Editing a nanobody against a DUF3037 protein

The target is a DUF3037 domain-containing protein from Actinomycetes, possibly just one domain of it, and the binder is a nanobody of 113 residues. Nothing here has been tested at the bench: the structures and all effects on binding are predictions.

Target sequence: MTRDVYEYAVIRVVPKVERGELINAGVLLYCQPRDYLCARVGLDPVRLRALDPHADVDAVCRALEAYELACGERSGPLAGEPLGGRFRWLTAPRSTIVQTGPVHAGLTTDPDTELARLFDKLVRV

Starting binder: QVQLVESGGGLVQPGRSLRLSCAASGYTISISASAWYRQAPGKQRELVASIFFDVLINYADSVKGRFTISRDNGKNTVYLQMNSLKPEDTAVYYCNVNFGKYWGQGTQVTVSS

Backbone model:
């Protein structure tokens, strides 16, 4: 099987941006050779409330969902954006409650399996 | 629950202006895409304008230079300023947030002599 270069970033929740405390809540993965862009998100509400007891968990979950939806978007705001462009927009540095961390690179034979592996390793507790 | 409420539609003469508003509750619009779509009778719904991260802004060719999408993140509201209105702009205008996930019920815009 051919090993292809991919890029990924952790999707993280920073409930109080000024404090800089965060939890990992997803992974976004782009594999250009496979024309693949996908995100997987999952929020632990106990960890979020430990950082911010007043956090609006539903609002954070909806913000995380935007990453999954942007990846599969075909006929709306991102229809004209190639998957690489979407990845660049989604991973641009921002000071928002939901944001990505730095972009990393790796090699895989199957980006779907790699996304699941990274999610288990980096997001699940 | 997410609610999107459009307002600002109406009946106007060609060449006039309208400003549509879409007030969101239960969702912070600044973190995702916002868009305006329109649907004329018997036609498919079409994208009119979209804004993502307040910097990626797109317009349908038929409205470029006449319509402006914007957001006021403090009021959690998306706007569509529609200038130089034409009869072909007649449609129900729908607010959409989060890449097709959440929709308002629509506001009618009619441009007629």
């Amino acid at each position: 099987m051919t090993r292809d270069v991919y890029e990924y970033a952790v999707i993280r929740v920073v409930p109080k941006v000024e404090r800089g405390e965060l939890i990992n809540a997803g992974v976004l993965l782009y594999c250009q050779p496979r024309d693949y862009l996908c995100a997987r998100v999952g929020l632990d509400p106990v960890r979020l409330r430990a950082l911010d007891p007043h956090a609006d968990v539903d609002a954070v979950c909806r913000a995380l969902e935007a990453y999954e939806l942007a990846c599969g978007e075909r006929s709306g705001p991102l229809a004209g954006e190639p998957l690489g462009g979407r990845f660049r927009w989604l991973t641009a540095p921002r000071s928002t409650i939901v944001q990505t961390g730095p972009v990393h690179a790796g090699l895989t034979t199957d980006p779907d399996t790699e996304l699941a592996r990274l999610f288990d390793k980096l997001v699940r507790v | 629950q997410v609610q999107l409420v459009e307002s600002g539609g109406g009946l106007v003469q060609p060449g006039r202006s309208l400003r549509l508003s879409c007030a969101a509750s239960g969702y912070t619009i600044s973190i995702s895409a916002s868009a305006w779509y329109r649907q004329a009778p018997g036609k498919q719904r079409e994208l009119v304008a979209s804004i993502f991260f307040d910097v990626l802004i797109n317009y349908a060719d038929s409205v470029k230079g006449r319509f402006t999408i914007s957001r006021d993140n403090g009021k959690n509201t998306v706007y569509l300023q529609m200038n130089s209105l034409k009869p072909e702009d007649t449609a129900v205008y729908y607010c959409n947030v989060n890449f097709g996930k959440y929709w308002g019920q629509g506001t009618q815009v009619t441009v007629s002599s």

Numbering runs sequentially along each chain, without an antibody scheme. The starting binder lays CDR1 and CDR3 along the target helix carrying R62, E65 and A66. Binder K101 forms a salt bridge with target E65, and binder F99 lies between that helix and the loop holding P77 and L78. CDR2 covers this loop and target W89 and L90. Each candidate is built from the best design so far, the template, and compared with it.

Problem: Binder A33 touches target P77, F52 rests on target L78 and L90, and Y102 grazes target R62 and E65. How would A to L at position 33, F to H at 52 and Y to E at 102 change the interaction?

Solution: They are predicted to weaken it greatly, leaving no reliable pose. Polar histidine may suit the leucine patch poorly, but any of the edits could be responsible. The template stays.

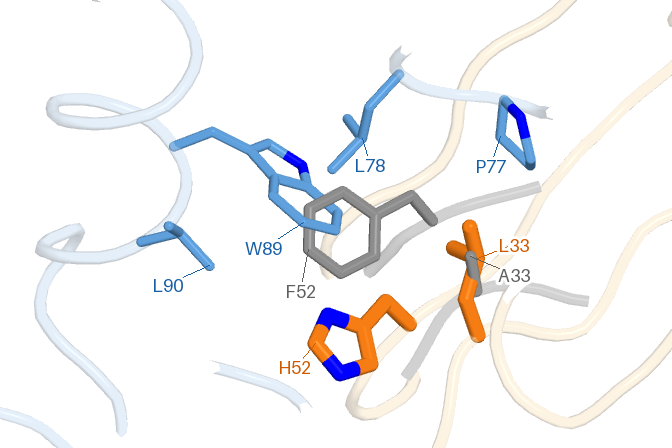
F to H at 52 and A to L at 33 near target P77, L78, W89 and L90, with old side chains gray, new ones orange and target residues blue. These views use one predicted model apiece and draw its polar contacts as dashes; a bond that most other predictions lack is treated as absent in the text.

Problem: Binder L56 lies against target E81 and W89. What does L to Y at position 56 do to the strength of the complex?

Solution: It is expected to weaken it, and the binder cannot be placed with confidence. A long, rigid ring may not fit where leucine does. The edit is dropped.

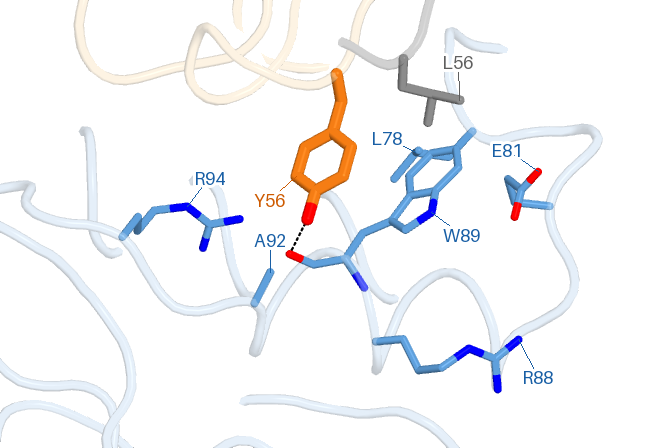
L to Y at 56, with target L78, E81 and W89.

Problem: Besides L56 on target E81 and W89, binder N98 touches target A66. What do L to I at position 56 and N to K at 98 do to affinity?

Solution: They lower predicted affinity and leave the pose uncertain. Isoleucine's branching or lysine's charge near target R62 could be at fault. Neither is kept.

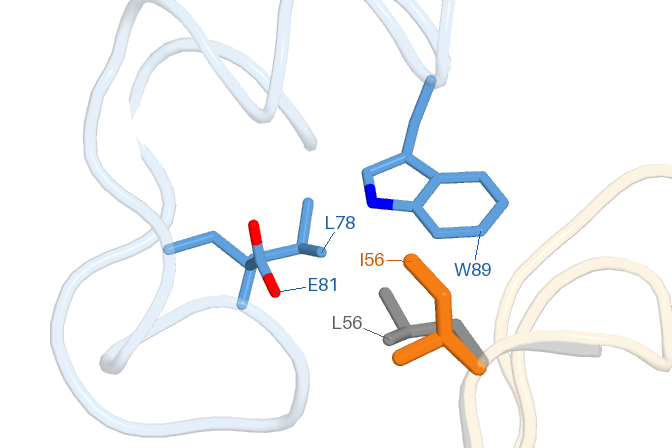
L to I at 56, overlaid on the earlier pose, with target L78, E81 and W89.

Problem: Binder S32 just brushes target A66, while F53 meets target W89 and R94. How would S to L at position 32 and F to L at 53 change the interaction?

Solution: They are predicted to strengthen it. L32 covers target A66 and Y67, and L53 stays on W89. A greasy side chain plausibly suits that helix face better than a small hydroxyl, though the edits share the credit. This becomes the template.

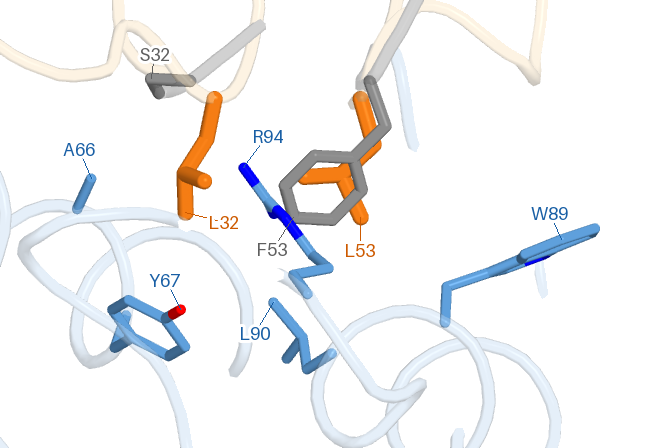
S to L at 32 and F to L at 53, with target A66, Y67, W89 and R94.

Problem: Binder F52 now spans target L78, W89 and L90. What does F to V at position 52 do to the strength of the complex?

Solution: It strengthens the modelled complex. V52 touches only target L78, but binder L53 gains target L90 and binder L56 gains W89. In this setting, a smaller side chain may let its neighbours settle closer. The template takes V52.

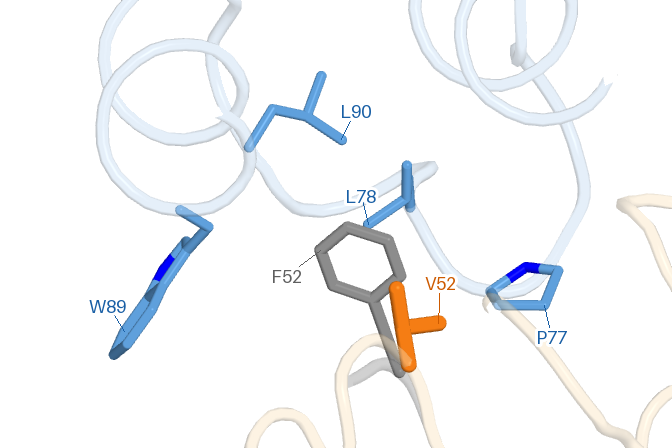
F to V at 52, with target L78, W89 and L90.

Problem: Binder L32 covers target A66 and Y67, N98 hydrogen-bonds to the target's R62 backbone, and K101 pairs with target E65 beside L69. What do L to I at position 32, N to E at 98 and K to N at 101 do to affinity?

Solution: Predicted affinity falls sharply. I32 keeps only Y67, E98 touches A66, and N101 bonds to the R62 backbone. The salt bridge goes, as do contacts from binder Y27, I29 and F99. Added negative charge near target E65 may hurt, but no edit is isolated. The template stays.

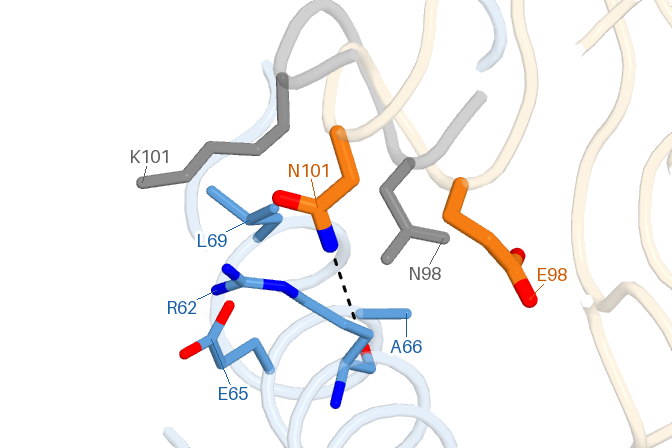
K to N at 101 and N to E at 98, with target R62, E65, A66 and L69.

Problem: Binder N58 only skims target P77. How would N to K at position 58 change the interaction?

Solution: It is predicted to weaken it. K58 hydrogen-bonds to the backbone of target P77 and A79 and forms a salt bridge with E81, while binder L47 loses target G76. These mostly attractive contacts do not explain the decline. The candidate is set aside.

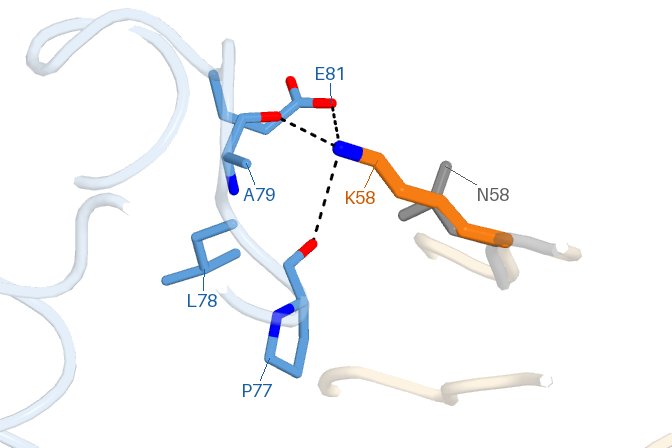
N to K at 58, with target P77, A79 and E81.

Problem: Binder N58 skims target P77, K101 meets target E65 and L69, and Y102 touches target R62 and hydrogen-bonds to E65. What do N to K at position 58, K to Q at 101 and Y to W at 102 do to the strength of the complex?

Solution: They strengthen the computed complex, and the pose shifts. K58 makes the same bonds as before. Q101 and W102 give up E65 and lie against R62, with Q101 also bonding to it through backbone and touching L69. Binder V2 and Y27 leave R62, Y27 reaches target A55 and D56, and binder Q1 bonds to D56. Since K58 alone fares worse, the gain seems to need one or both CDR3 edits. All three enter the template.

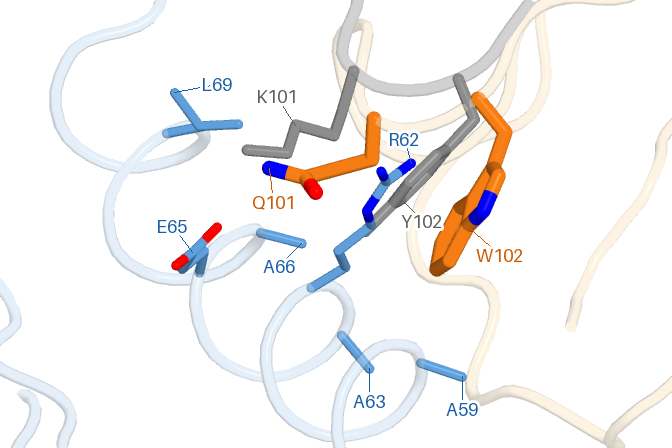
K to Q at 101 and Y to W at 102, with the old binder overlaid on the new pose, near target R62, E65 and L69.

Problem: Binder L53 touches target W89, L90 and R94, and F99 nestles among target L69, A70, E73, P77 and L78. What do L to I at position 53 and F to L at 99 do to affinity?

Solution: Predicted affinity is essentially unchanged. I53 loses L90, which binder L32 picks up in place of Y67, and L99 keeps L69, A70 and P77. These similar hydrophobic side chains appear to be adequate substitutes. The template stays.

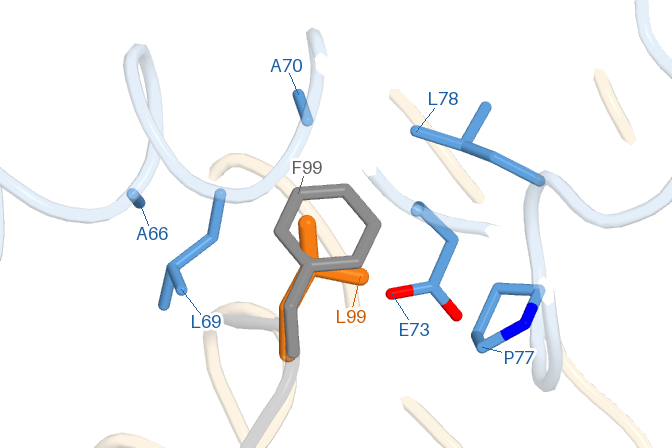
F to L at 99, with target L69, A70, E73, P77 and L78.

Problem: Binder Y27 spreads over target A55, D56, A59, V60 and I97. How would Y to D at position 27 change the interaction?

Solution: It is expected to weaken it. D27 loses that packing and brings a negative charge close to target D56, while binder S30 loses its hydrogen bond to target I97. Lost coverage and repulsion probably both matter. Y27 remains.

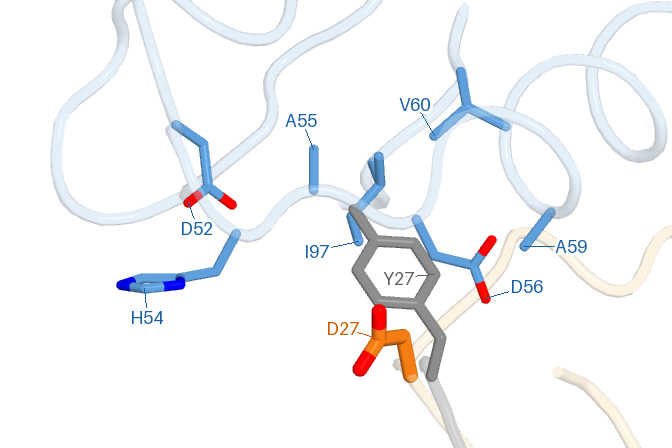
Y to D at 27, with target A55, D56, V60 and I97.

Problem: Binder F99 fills the space between target L69, A70 and E73 and the P77 and L78 loop. What does F to I at position 99 do to the strength of the complex?

Solution: It greatly weakens the modelled complex. I99 ends up at target A59, and binder L53, V55 and K58 all lose contacts. Since leucine is tolerated alongside I53, the trouble may be isoleucine's branch next to the backbone. F99 remains.

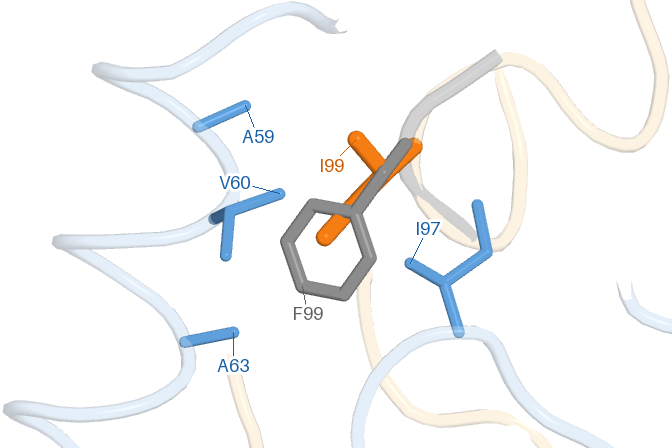
F to I at 99, with the old binder overlaid on the new pose, near target A59, V60 and A63.

Problem: Binder S50 sits against target P77. What does S to A at position 50 do to affinity?

Solution: It leaves predicted affinity about the same. A50 still touches P77, so the hydroxyl seems dispensable. The template keeps serine.

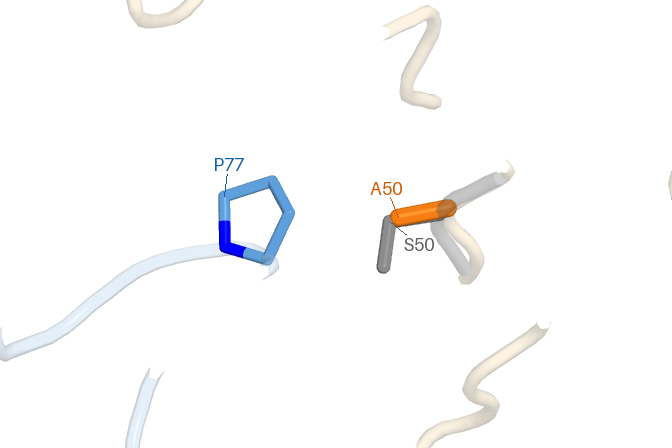
S to A at 50, with target P77.

Problem: Binder Y27 covers the target patch around V60, S50 touches target P77, and F99 lies between target L69 and L78. How would Y to H at position 27, S to V at 50 and F to V at 99 change the interaction?

Solution: They are predicted to weaken it severely. H27 retains only D56, V50 stays on P77, and V99 holds just L69 and E73. Thinner packing at 27 and 99 is a likely cause. None is kept.

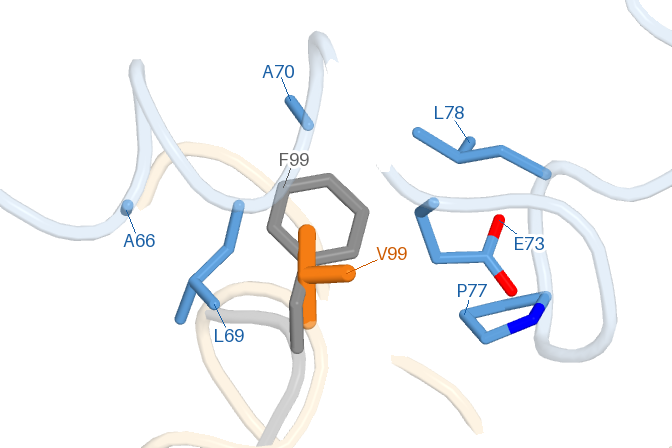
F to V at 99, with target L69, E73, P77 and L78.

Problem: Binder S30 hydrogen-bonds to the backbone of target I97 and V98, and F99 occupies its pocket by target L69 and L78. What do S to G at position 30 and F to K at 99 do to the strength of the complex?

Solution: They are expected to weaken it greatly, and no dependable pose emerges. Glycine lacks the hydroxyl and lysine brings charge to a mostly nonpolar pocket, so either could be responsible. The template stays.

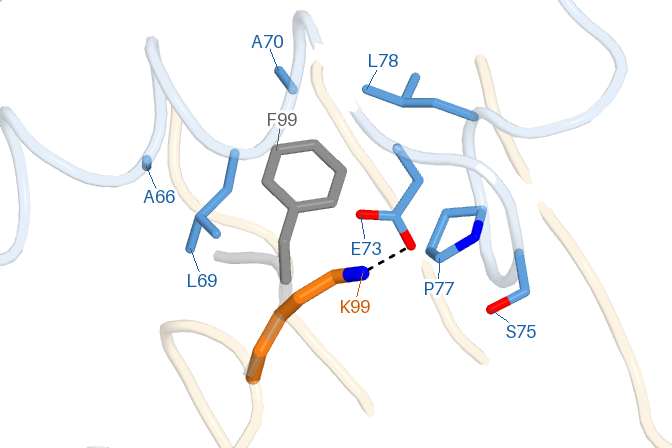
F to K at 99, with target L69, A70, P77 and L78.

Problem: Binder S34 has no lasting target contact, and V52 touches target L78. What do S to V at position 34 and V to F at 52 do to affinity?

Solution: Predicted affinity hardly moves. V34 stays off the target, while F52 regains W89 and L90. Valine's earlier advantage may therefore depend on its surroundings. The template is unchanged.

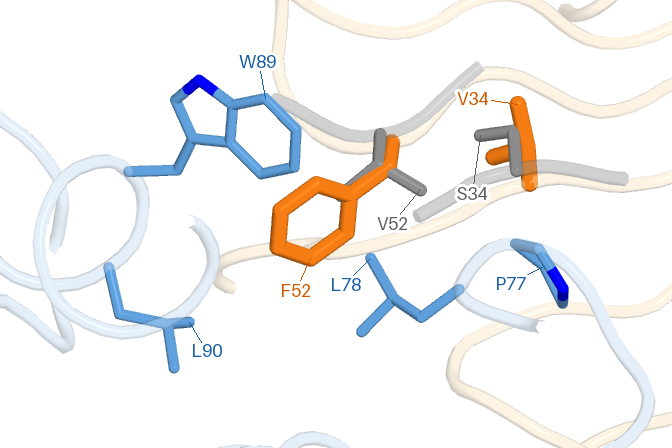
V to F at 52 and S to V at 34, with target L78, W89 and L90.

Problem: Binder L32 covers target A66 and Y67, L53 meets target W89, L90 and R94, and K58 bonds to target P77, A79 and E81. How would L to A at position 32, L to G at 53 and K to N at 58 change the interaction?

Solution: They are predicted to weaken it drastically, with no trustworthy pose. Stripping hydrophobic bulk and the salt bridge together probably leaves too little grip. The edits are dropped.

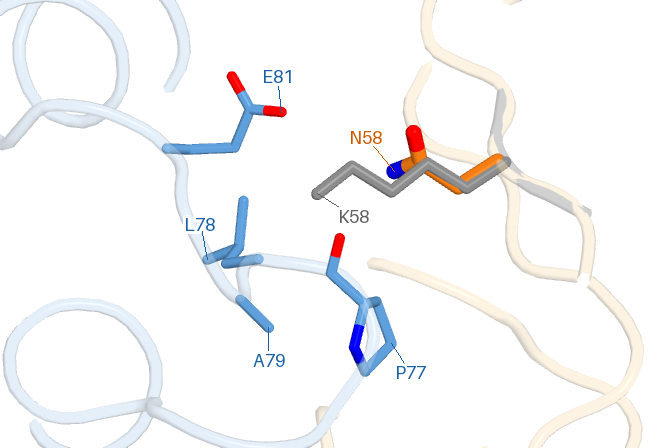
K to N at 58, overlaid on the earlier pose, with target P77, A79 and E81.

Problem: Binder Y27 lies across target A55, D56, A59, V60 and I97. What does Y to H at position 27, by itself, do to the strength of the complex?

Solution: It weakens the computed complex. H27 makes no stable contact, and binder S30 again loses its bond to target I97. Histidine carries no negative charge, which suggests that tyrosine's broad coverage matters in itself. Y27 remains.

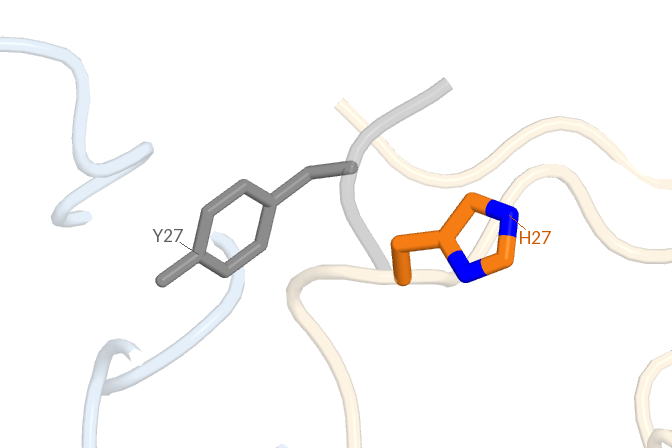
Y to H at 27, with the old binder overlaid on the new pose and no target residue near enough to draw.

The best design overall is the eighth candidate, which differs from the start by L32, V52, L53, K58, Q101 and W102. It is predicted to bind far better, with a confidently modelled interface.

Final binder: QVQLVESGGGLVQPGRSLRLSCAASGYTISILASAWYRQAPGKQRELVASIVLDVLIKYADSVKGRFTISRDNGKNTVYLQMNSLKPEDTAVYYCNVNFGQWWGQGTQVTVSS

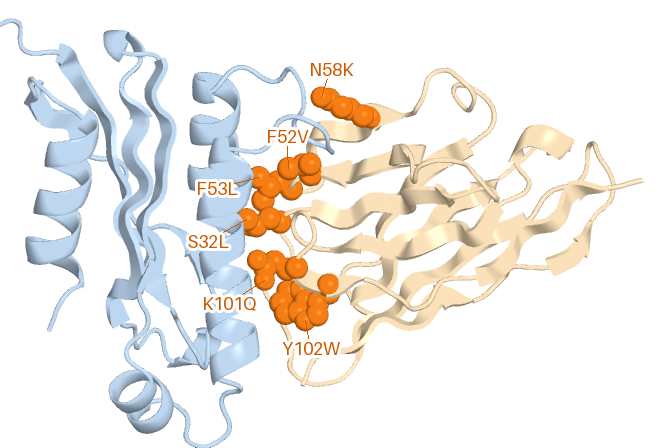
The final complex, target pale blue and binder pale orange, with side chains that differ from the start as orange spheres.

The predictions favor hydrophobic side chains shaped to each patch of this target. Binder position 99 prefers phenylalanine, or possibly leucine, between target L69 and L78, and position 27 prefers tyrosine over target V60 and I97. Leucine at binder 32 suits target A66 and Y67, while nonpolar residues at binder 52, 53 and 56 cover target L78, W89 and L90. A small residue suffices at binder 50.

Among polar contacts, the favored design keeps binder S30 on the target backbone at I97 and V98. It pairs binder K58 with target E81, an edit favored only in company with Q101 and W102 against target R62. The predictions argue against isoleucine at binder 99, aspartate or histidine at 27 and tyrosine at 56, and, less certainly, against valine or lysine at 99.